# Shaping an antibody interface with desulfoferrodoxin

Target, desulfoferrodoxin from Erysipelotrichales: MKWEMIKMHFYKNKNDNFFLQFDEEVQDSEELLHVLVEKHEGDETKHQPIITKEKQQVKVKVGDVMHPMTQEHHISMIFLKTKQGGQYKMLSYLDTPIVTFELSEDDEALEVYGYCNLHGLWKEVA

Starting antibody Fv: VH: QITLKESGPTLVKPTQTLTLTCTFSGFSVSAPDLIVSWIRQPPGKALEWLALIAYDDRTRNNPSLKSRLTVTKDTSKNQVVLTMTNMDPVDTATYYCARDQHIFTFGYWGQGTLVTVSS VL: DIQMTQSPSSLSTSVGDRVTITCRASQGILGALAWYQQKPGKAPKLLIYETSKLQSGVASRFSGSGSGTDFTFTISSLQPEDVATYFCQQYTEGRVTFGQGTKLEIK

Structure prediction before any mutation:
């Protein structure tokens, strides 16, 4: 199966450590909980990733209204799935929720995920 | 009622170390989500961001000046301190401390202090 | 670093006129742009953030617009107290750079 067709599943444990599982889902437990992509309810203007492509660059902002970046409430990760693989940037409250990914010449962006530590995981198709 | 005030020497010689202090009034240097930046403006030139310190003591320096800059916090005096080593005449500028209002946008500024670097 | 270029470098116009100042980024900044007013001998004052959001307590005659690399600051009707230098600032990816400023004067 080609990488670009593999589904990605995000999990976290009780300590908020993230785990990425490819293809098959793992059953939820007290120790490992599936982090599901949020559905469009309320806060999408601050959480839905905005993707801008320019040549070999993929720029991502979370969201149309810039998301807060405080210790208690911030975007902590932005993940880019491409045809050839994936890239991610970890963010803290000392960052803006804006990242730039560089792609190799033959690669192509497929989808972007953004994680808010209070409001969960959000996805946009590239 | 939030005020910031820069203090320190107005004249330093080349190669000396500059120490500037920003004193807060009306707000605690330990307030949650507080980020304080140092920003300078050479006479007649654009502002240049230098460094920041957050309420939890994390810091970030402008990469072009990284090894020359240290920012610390003195909670007992409600102060933030900038140290800049190996001063050169090109570092002559008005130095400001500023507080974030929205991440990396500066809503509160000190009055600034002019630091002249000459022999 | 992302360079910010302002135009014009200086501007002289009449009270009541519409003032337009532009700022161009060397690459896309996804709307992470602020505008400041700086009067002689004083610190900058934040007017606009996120391209078009007016800072609390700032007069409604000030506005901002733009996208990508091209941004515009407008004073709808110039007042005598608006004599100042105006700066843009980008803050994408946790990095801050400022434009060189536009000096605004009244004829």
């Amino acid at each position: 199966m080609k990488w670009e067709m593999i589904k990605m599943h995000f999990y976290k444990n009780k300590n908020d450590n993230f785990f990425l599982q490819f293809d098959e889902e793992v059953q939820d437990s007290e120790e490992l909980l599936h982090v599901l992509v949020e559905k469009h309810e309320g806060d999408e203007t601050k959480h839905q990733p905005i993707i801008t492509k320019e040549k070999q660059q993929v720029k991502v902002k979370v969201g149309d209204v810039m998301h807060p970046m405080t210790q208690e409430h911030h975007i902590s990760m932005i993940f880019l799935k491409t045809k050839q693989g994936g890239q991610y940037k970890m963010l803290s409250y000392l960052d803006t929720p804006i990242v730039t990914f560089e792609l190799s010449e033959d690669d192509e962006a497929l989808e972007v995920y953004g994680y808010c530590n209070l409001h969960g995981l959000w996805k946009e198709v590239a | 009622q939030i005020t910031l005030k820069e203090s320190g020497p107005t004249l330093v010689k080349p190669t000396q170390t500059l120490t500037l202090t920003c004193t807060f009034s009306g707000f605690s240097v330990s307030a949650p989500d507080l980020i304080v930046s140092w920003i300078r403006q050479p006479p007649g030139k654009a502002l240049e961001w230098l460094a920041l310190i957050a309420y939890d003591d994390r810091t970030r320096n402008n990469p072009s000046l990284k090894s020359r800059l240290t920012v610390t916090k003195d909670t007992s005096k409600n102060q933030v301190v900038l140290t800049m080593t190996n001063m050169d005449p090109v570092d002559t500028a008005t130095y400001y401390c500023a507080r974030d209002q929205h991440i990396f946008t500066f809503g509160y500024w000190g009055q600034g202090t002019l630091v002249t670097v000459s022999s | 670093d992302i360079q910010m270029t302002q135009s014009p470098s200086s501007l002289s116009t009449s009270v009541g006129d519409r003032v337009t100042i532009t700022c161009r980024a060397s690459q896309g900044i996804l709307g992470a742009l602020a505008w400041y007013q700086q009067k002689p001998g004083k610190a900058p004052k934040l007017l606009i953030y996120e391209t078009s959001k007016l800072q609390s307590g700032v007069a409604s005659r000030f506005s901002g617009s733009g996208s990508g690399t091209d941004f515009t600051f407008t004073i709808s009707s110039l007042q005598p107290e608006d004599v100042a230098t105006y700066f843009c600032q980008q803050y994408t990816e946790g990095r801050v750079t400022f434009g060189q400023g536009t000096k605004l004067e009244i004829k």

The site on the target has two parts. Its strands carry I50, T52, K59 to K61 and I98 to T100, and face the antibody's light chain (LC). Its loops carry M66, M69 to Q71 and Y93 to T96, and mostly face the heavy chain (HC). Antibody residues are marked HC or LC, target residues have no prefix, and numbering runs sequentially along each chain.

Every structure and binding outcome here comes from prediction, and none from measurement. Each mutant is built on and compared with the reference, the best design so far.

## The light chain beside M66

The replacement LC Y91V puts a short, branched side chain in CDR-L3, where the tyrosine rests against M66. This mutant's predicted affinity is far lower than that of the reference. No reliable bound structure emerges, so its contacts are unknown, but valine may be too small to fill the space of the ring.

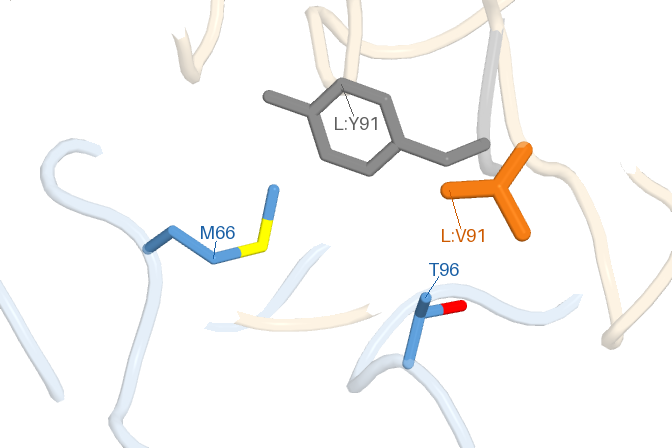
LC Y91V near M66 and T96, with the old side chain gray, the new one orange and target residues blue. In every panel, a dashed line is a polar contact in that particular model; the description keeps to bonds found in a majority of the models.

LC Y91F removes only the hydroxyl from the same tyrosine beside M66. If this replacement were made, binding would be expected to stay about the same. Phenylalanine still meets M66, and HC I103 gains a contact with M69. Together, the two mutants suggest that the ring matters and the hydroxyl is dispensable. The reference keeps tyrosine.

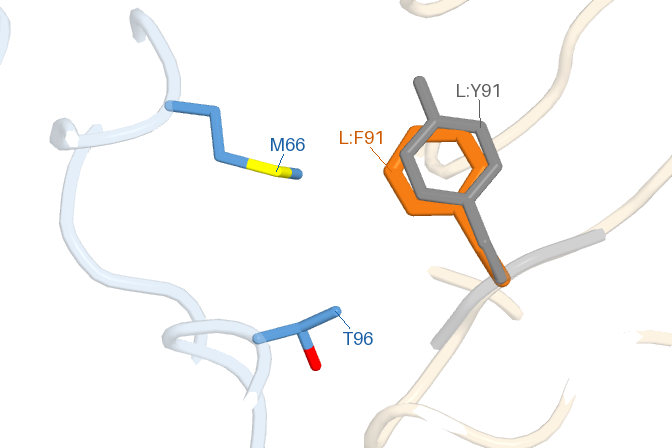
LC Y91F, shown with target residues M66 and T96.

## Around Q71 and the stretch from Y93 to T100

HC Y55R replaces a CDR-H2 tyrosine that hydrogen-bonds to Q71 and lies against both Q71 and Y93. Assuming the binder acquires it, the complex is predicted to be about as stable as before. Arginine gives up those contacts and only grazes E72, while HC D56 settles against Q71. That contact and the nearby opposite charge may offset the loss. The replacement is not kept.

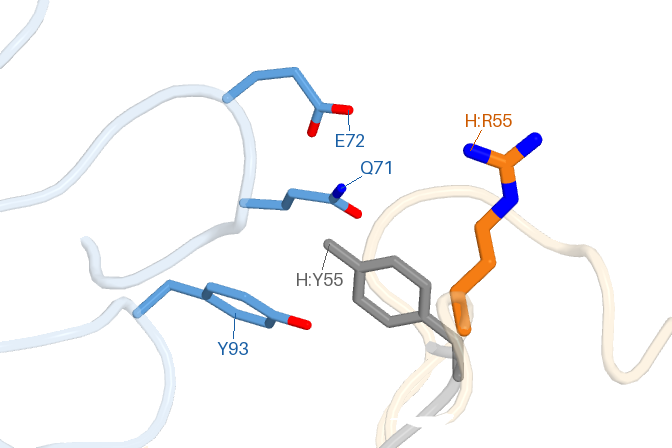
HC Y55R among target residues Q71, E72 and Y93.

HC F104R changes a CDR-H3 phenylalanine that covers L94, D95 and T96. The mutant's computed affinity is higher, and it becomes the reference. Arginine touches only T96, and other contacts lapse, including the hydrogen bond from HC R60 to the L94 backbone. The contacts do not explain the gain. A positive charge may suit the neighborhood of D95, although the new arginine shows no salt bridge.

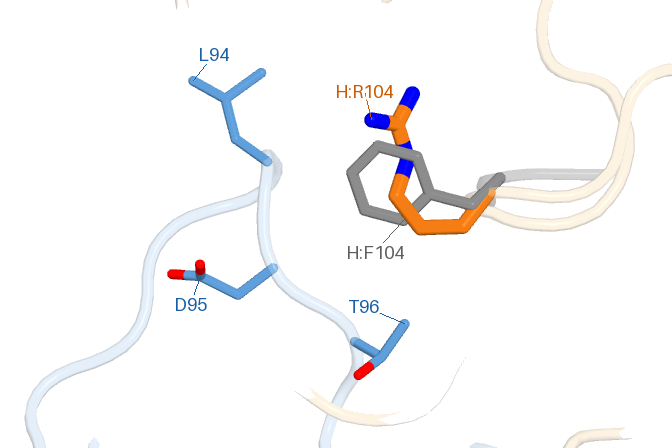
HC F104R beside target residues L94, D95 and T96.

LC E93M alters a CDR-L3 glutamate that lies along V99 and T100 and hydrogen-bonds to both the backbone and side chain of T100. With this replacement, modelled binding would be severely compromised, so glutamate stays. The mutant cannot be placed on the target with confidence. Methionine has a similar length but no carboxylate, which suggests that polar interactions help hold this loop against the strand.

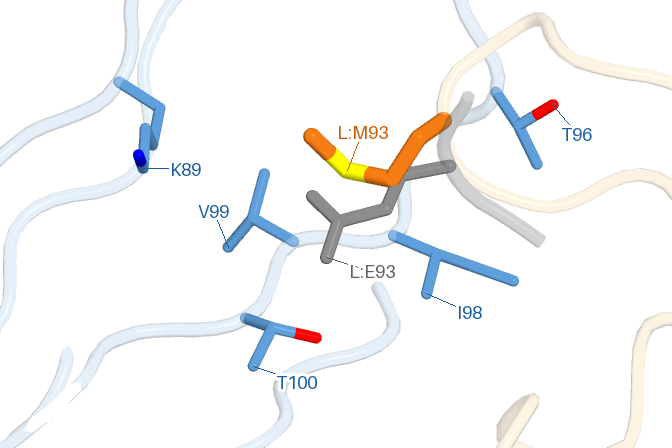
LC E93M with target residues K89, T96 and I98 to T100.

HC Y55F takes the hydroxyl from the tyrosine that, in the current reference, hydrogen-bonds to Q71 and leans on Y93. Once the binder acquires it, the complex is predicted to be more stable, and the reference becomes HC Y55F + HC F104R. Phenylalanine presses against both Q71 and Y93. HC R58 regains a contact with Y93, while LC E93 loses its packing against T100. The ring probably sits better when it has no hydroxyl to satisfy.

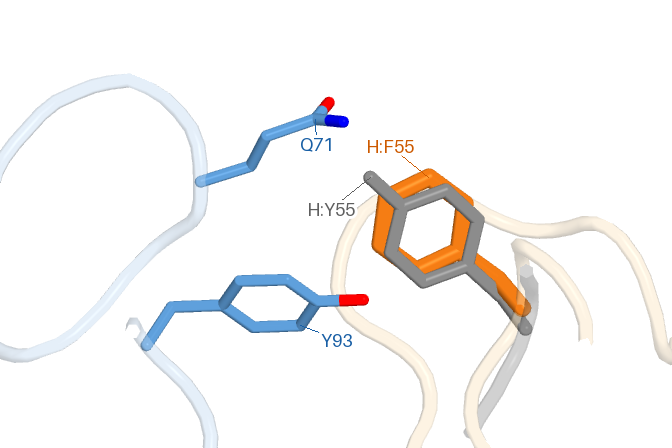
HC Y55F, drawn with target residues Q71 and Y93.

## The strands at K59 and I98

LC Q27R replaces a CDR-L1 glutamine that hydrogen-bonds to K59. Predicted affinity is lower than for the reference, which keeps glutamine. Arginine brings its positive charge close to that of K59, so repulsion in place of a hydrogen bond is the likely cause. LC E93 also loses a salt bridge with K89, though it recovers its packing against T100.

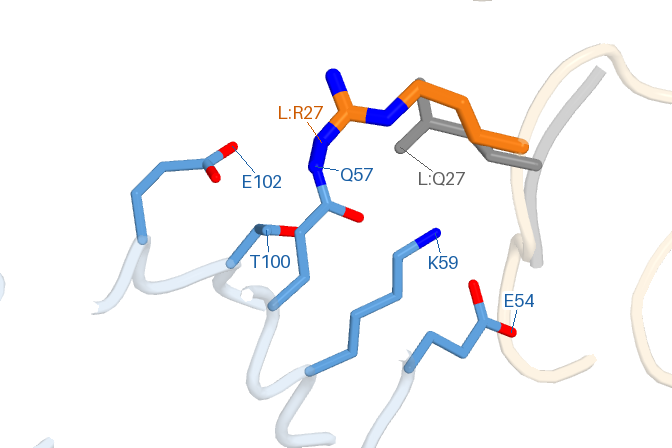
LC Q27R near target residues E54, Q57 and K59.

LC L30T shortens a CDR-L1 leucine that lies across K59, V60 and K61, with its backbone hydrogen-bonded to K61. If it were adopted, binding would be expected to suffer greatly, and the reference is unchanged. Threonine keeps the backbone bond and touches both lysines but no longer reaches V60, and LC T92 loses its backbone bond to T96. This surface appears to need more nonpolar bulk than threonine offers.

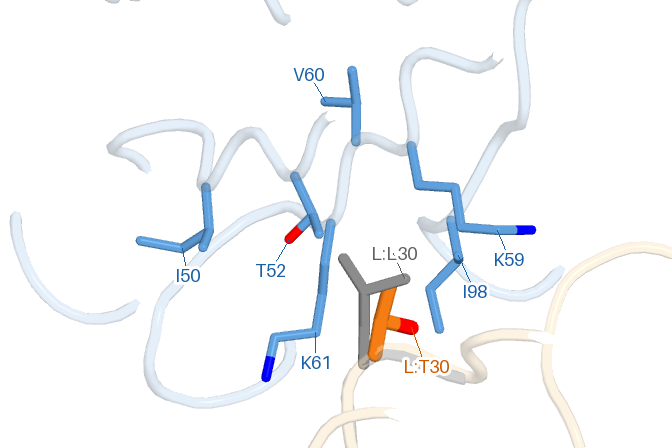
LC L30T with target residues I50, T52, K59 to K61 and I98.

LC T92S removes a methyl group from a CDR-L3 threonine that touches I98 and hydrogen-bonds to T96 through its backbone. Assuming this change, the modelled complex is about as stable as before, and threonine is retained. Serine makes both interactions, so the methyl probably contributes little.

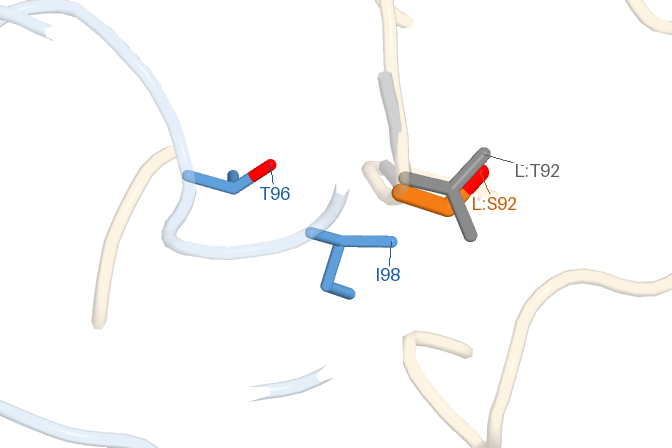
LC T92S beside target residues T96 and I98.

## The heavy chain on the target loops

HC D33N neutralizes a CDR-H1 aspartate that touches T70 and hydrogen-bonds to the Q71 backbone. The mutant's computed affinity is similar to that of the reference, and it is not carried forward. Asparagine preserves both contacts and adds a hydrogen bond to E72, while HC I103 reaches P97. The extra bond may simply replace one with water, bringing little net benefit.

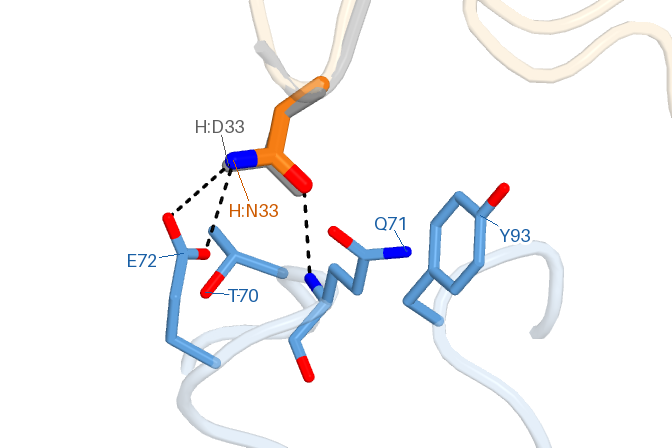
HC D33N among target residues T70, Q71, E72 and Y93.

HC D56F puts an aromatic ring in place of a CDR-H2 aspartate that touches Y93 and hydrogen-bonds to it. Were this replacement made, predicted binding would be much weaker, so aspartate stays. No dependable arrangement of the complex is found. Phenylalanine cannot make the hydrogen bond and may crowd the neighboring rings, but these explanations cannot be separated here.

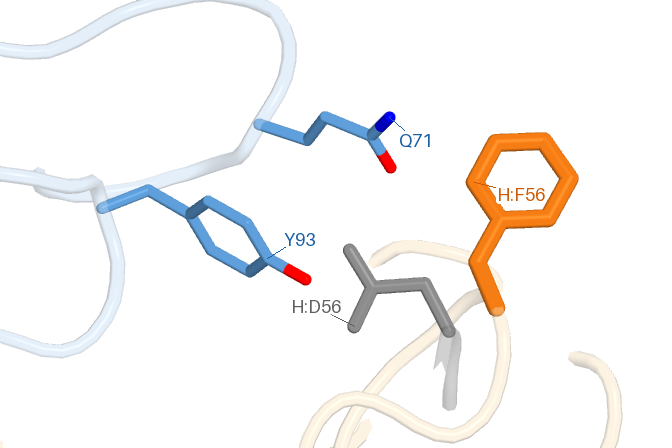
HC D56F with target residues Q71 and Y93.

HC R104G removes the arginine side chain that rests on T96. Assuming the binder takes glycine here, the complex is expected to be less stable, and the reference keeps arginine. Glycine makes no lasting contact with the target. Some contacts form elsewhere, notably with L94, but HC A54 leaves Y93, HC I103 leaves M66, and LC E93 loses its salt bridge with K89. Lost charge, lost packing or a more flexible CDR-H3 could each contribute.

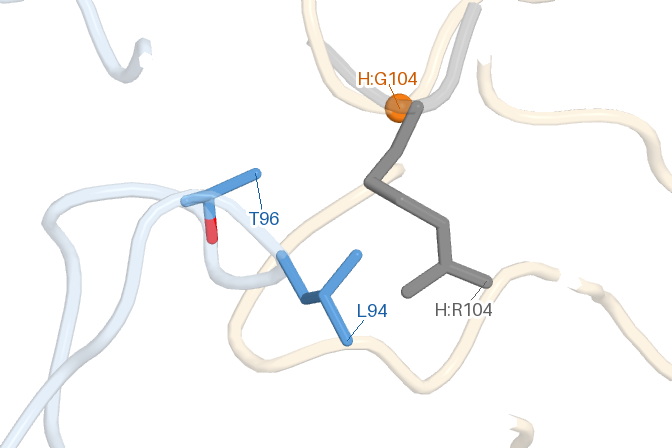
HC R104G near target residues L94 and T96.

HC L52Y enlarges a CDR-H2 leucine that only brushes L94. This mutant's predicted affinity is far lower, and leucine is retained. Tyrosine does lie against L94, but HC A54 shifts from Y93 to L94, HC R60 loses its packing on L94, and HC I103 leaves M66. The larger ring probably wins its contact by displacing neighbors that already fit.

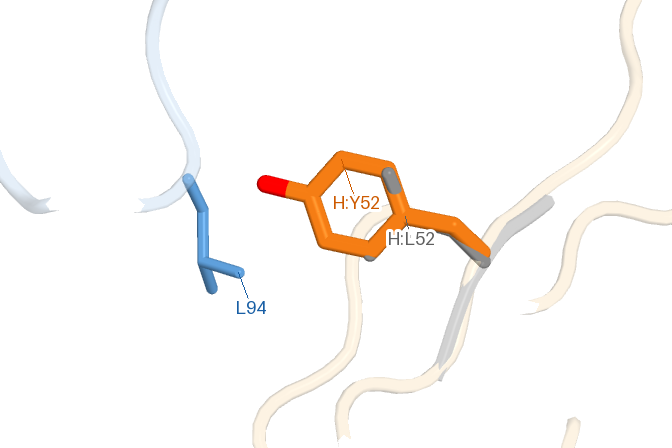
HC L52Y beside target residue L94.

## The strand surface around V60

LC L30M substitutes an unbranched side chain for the leucine that spans K59, V60 and K61 and bonds to K61 through its backbone. With this replacement, binding is predicted to improve, and the mutant becomes the reference. Methionine keeps those contacts and extends to I50, T52 and I98, while HC I103 trades M66 for D95. Read alongside LC L30T, this suggests that a long, flexible, nonpolar side chain fills a patch that shorter ones leave partly uncovered.

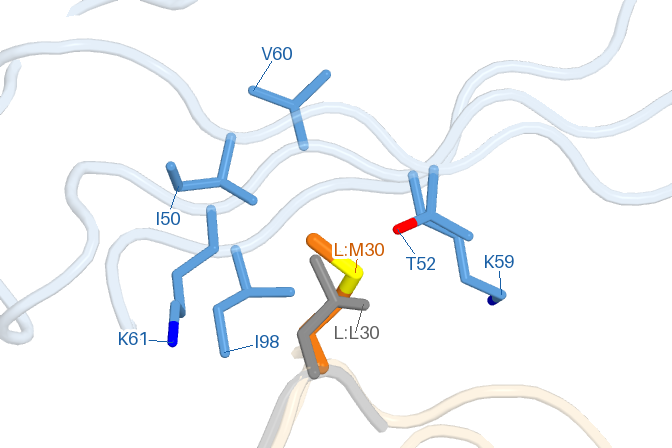
LC L30M with target residues I50, T52, K59 to K61 and I98.

## What the target wants

The best design overall is HC Y55F + HC F104R + LC L30M, and its predicted binding is far better than that of the starting antibody.

Final sequence: VH: QITLKESGPTLVKPTQTLTLTCTFSGFSVSAPDLIVSWIRQPPGKALEWLALIAFDDRTRNNPSLKSRLTVTKDTSKNQVVLTMTNMDPVDTATYYCARDQHIRTFGYWGQGTLVTVSS VL: DIQMTQSPSSLSTSVGDRVTITCRASQGIMGALAWYQQKPGKAPKLLIYETSKLQSGVASRFSGSGSGTDFTFTISSLQPEDVATYFCQQYTEGRVTFGQGTKLEIK

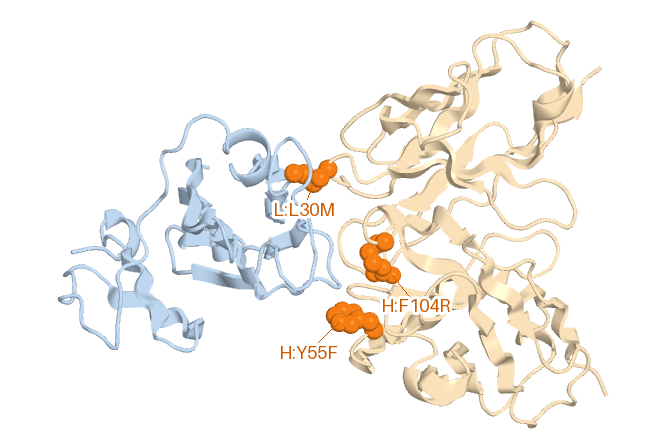
The whole final complex, with the target pale blue, the binder pale orange and side chains that differ from the start as orange spheres.

On the light chain, the predictions favor a long nonpolar side chain at LC 30, reaching across V60 toward I50 and I98. They also favor matched polar partners for the strands, with glutamine at LC 27 for K59 and glutamate at LC 93 for T100. LC 91 appears to need an aromatic ring against M66, while LC 92 accepts serine or threonine.

On the heavy chain, they favor phenylalanine at HC 55 against Q71 and Y93, a small hydrogen-bonding aspartate at HC 56, leucine at HC 52 beside L94, and arginine at HC 104, although that arginine's advantage is not explained by direct contacts. HC 33 tolerates either aspartate or asparagine.

The predictions argue against a positive charge beside K59, small side chains at LC 30, LC 91 or HC 104, nonpolar substitutes for the acids at LC 93 and HC 56, and a bulky ring at HC 52.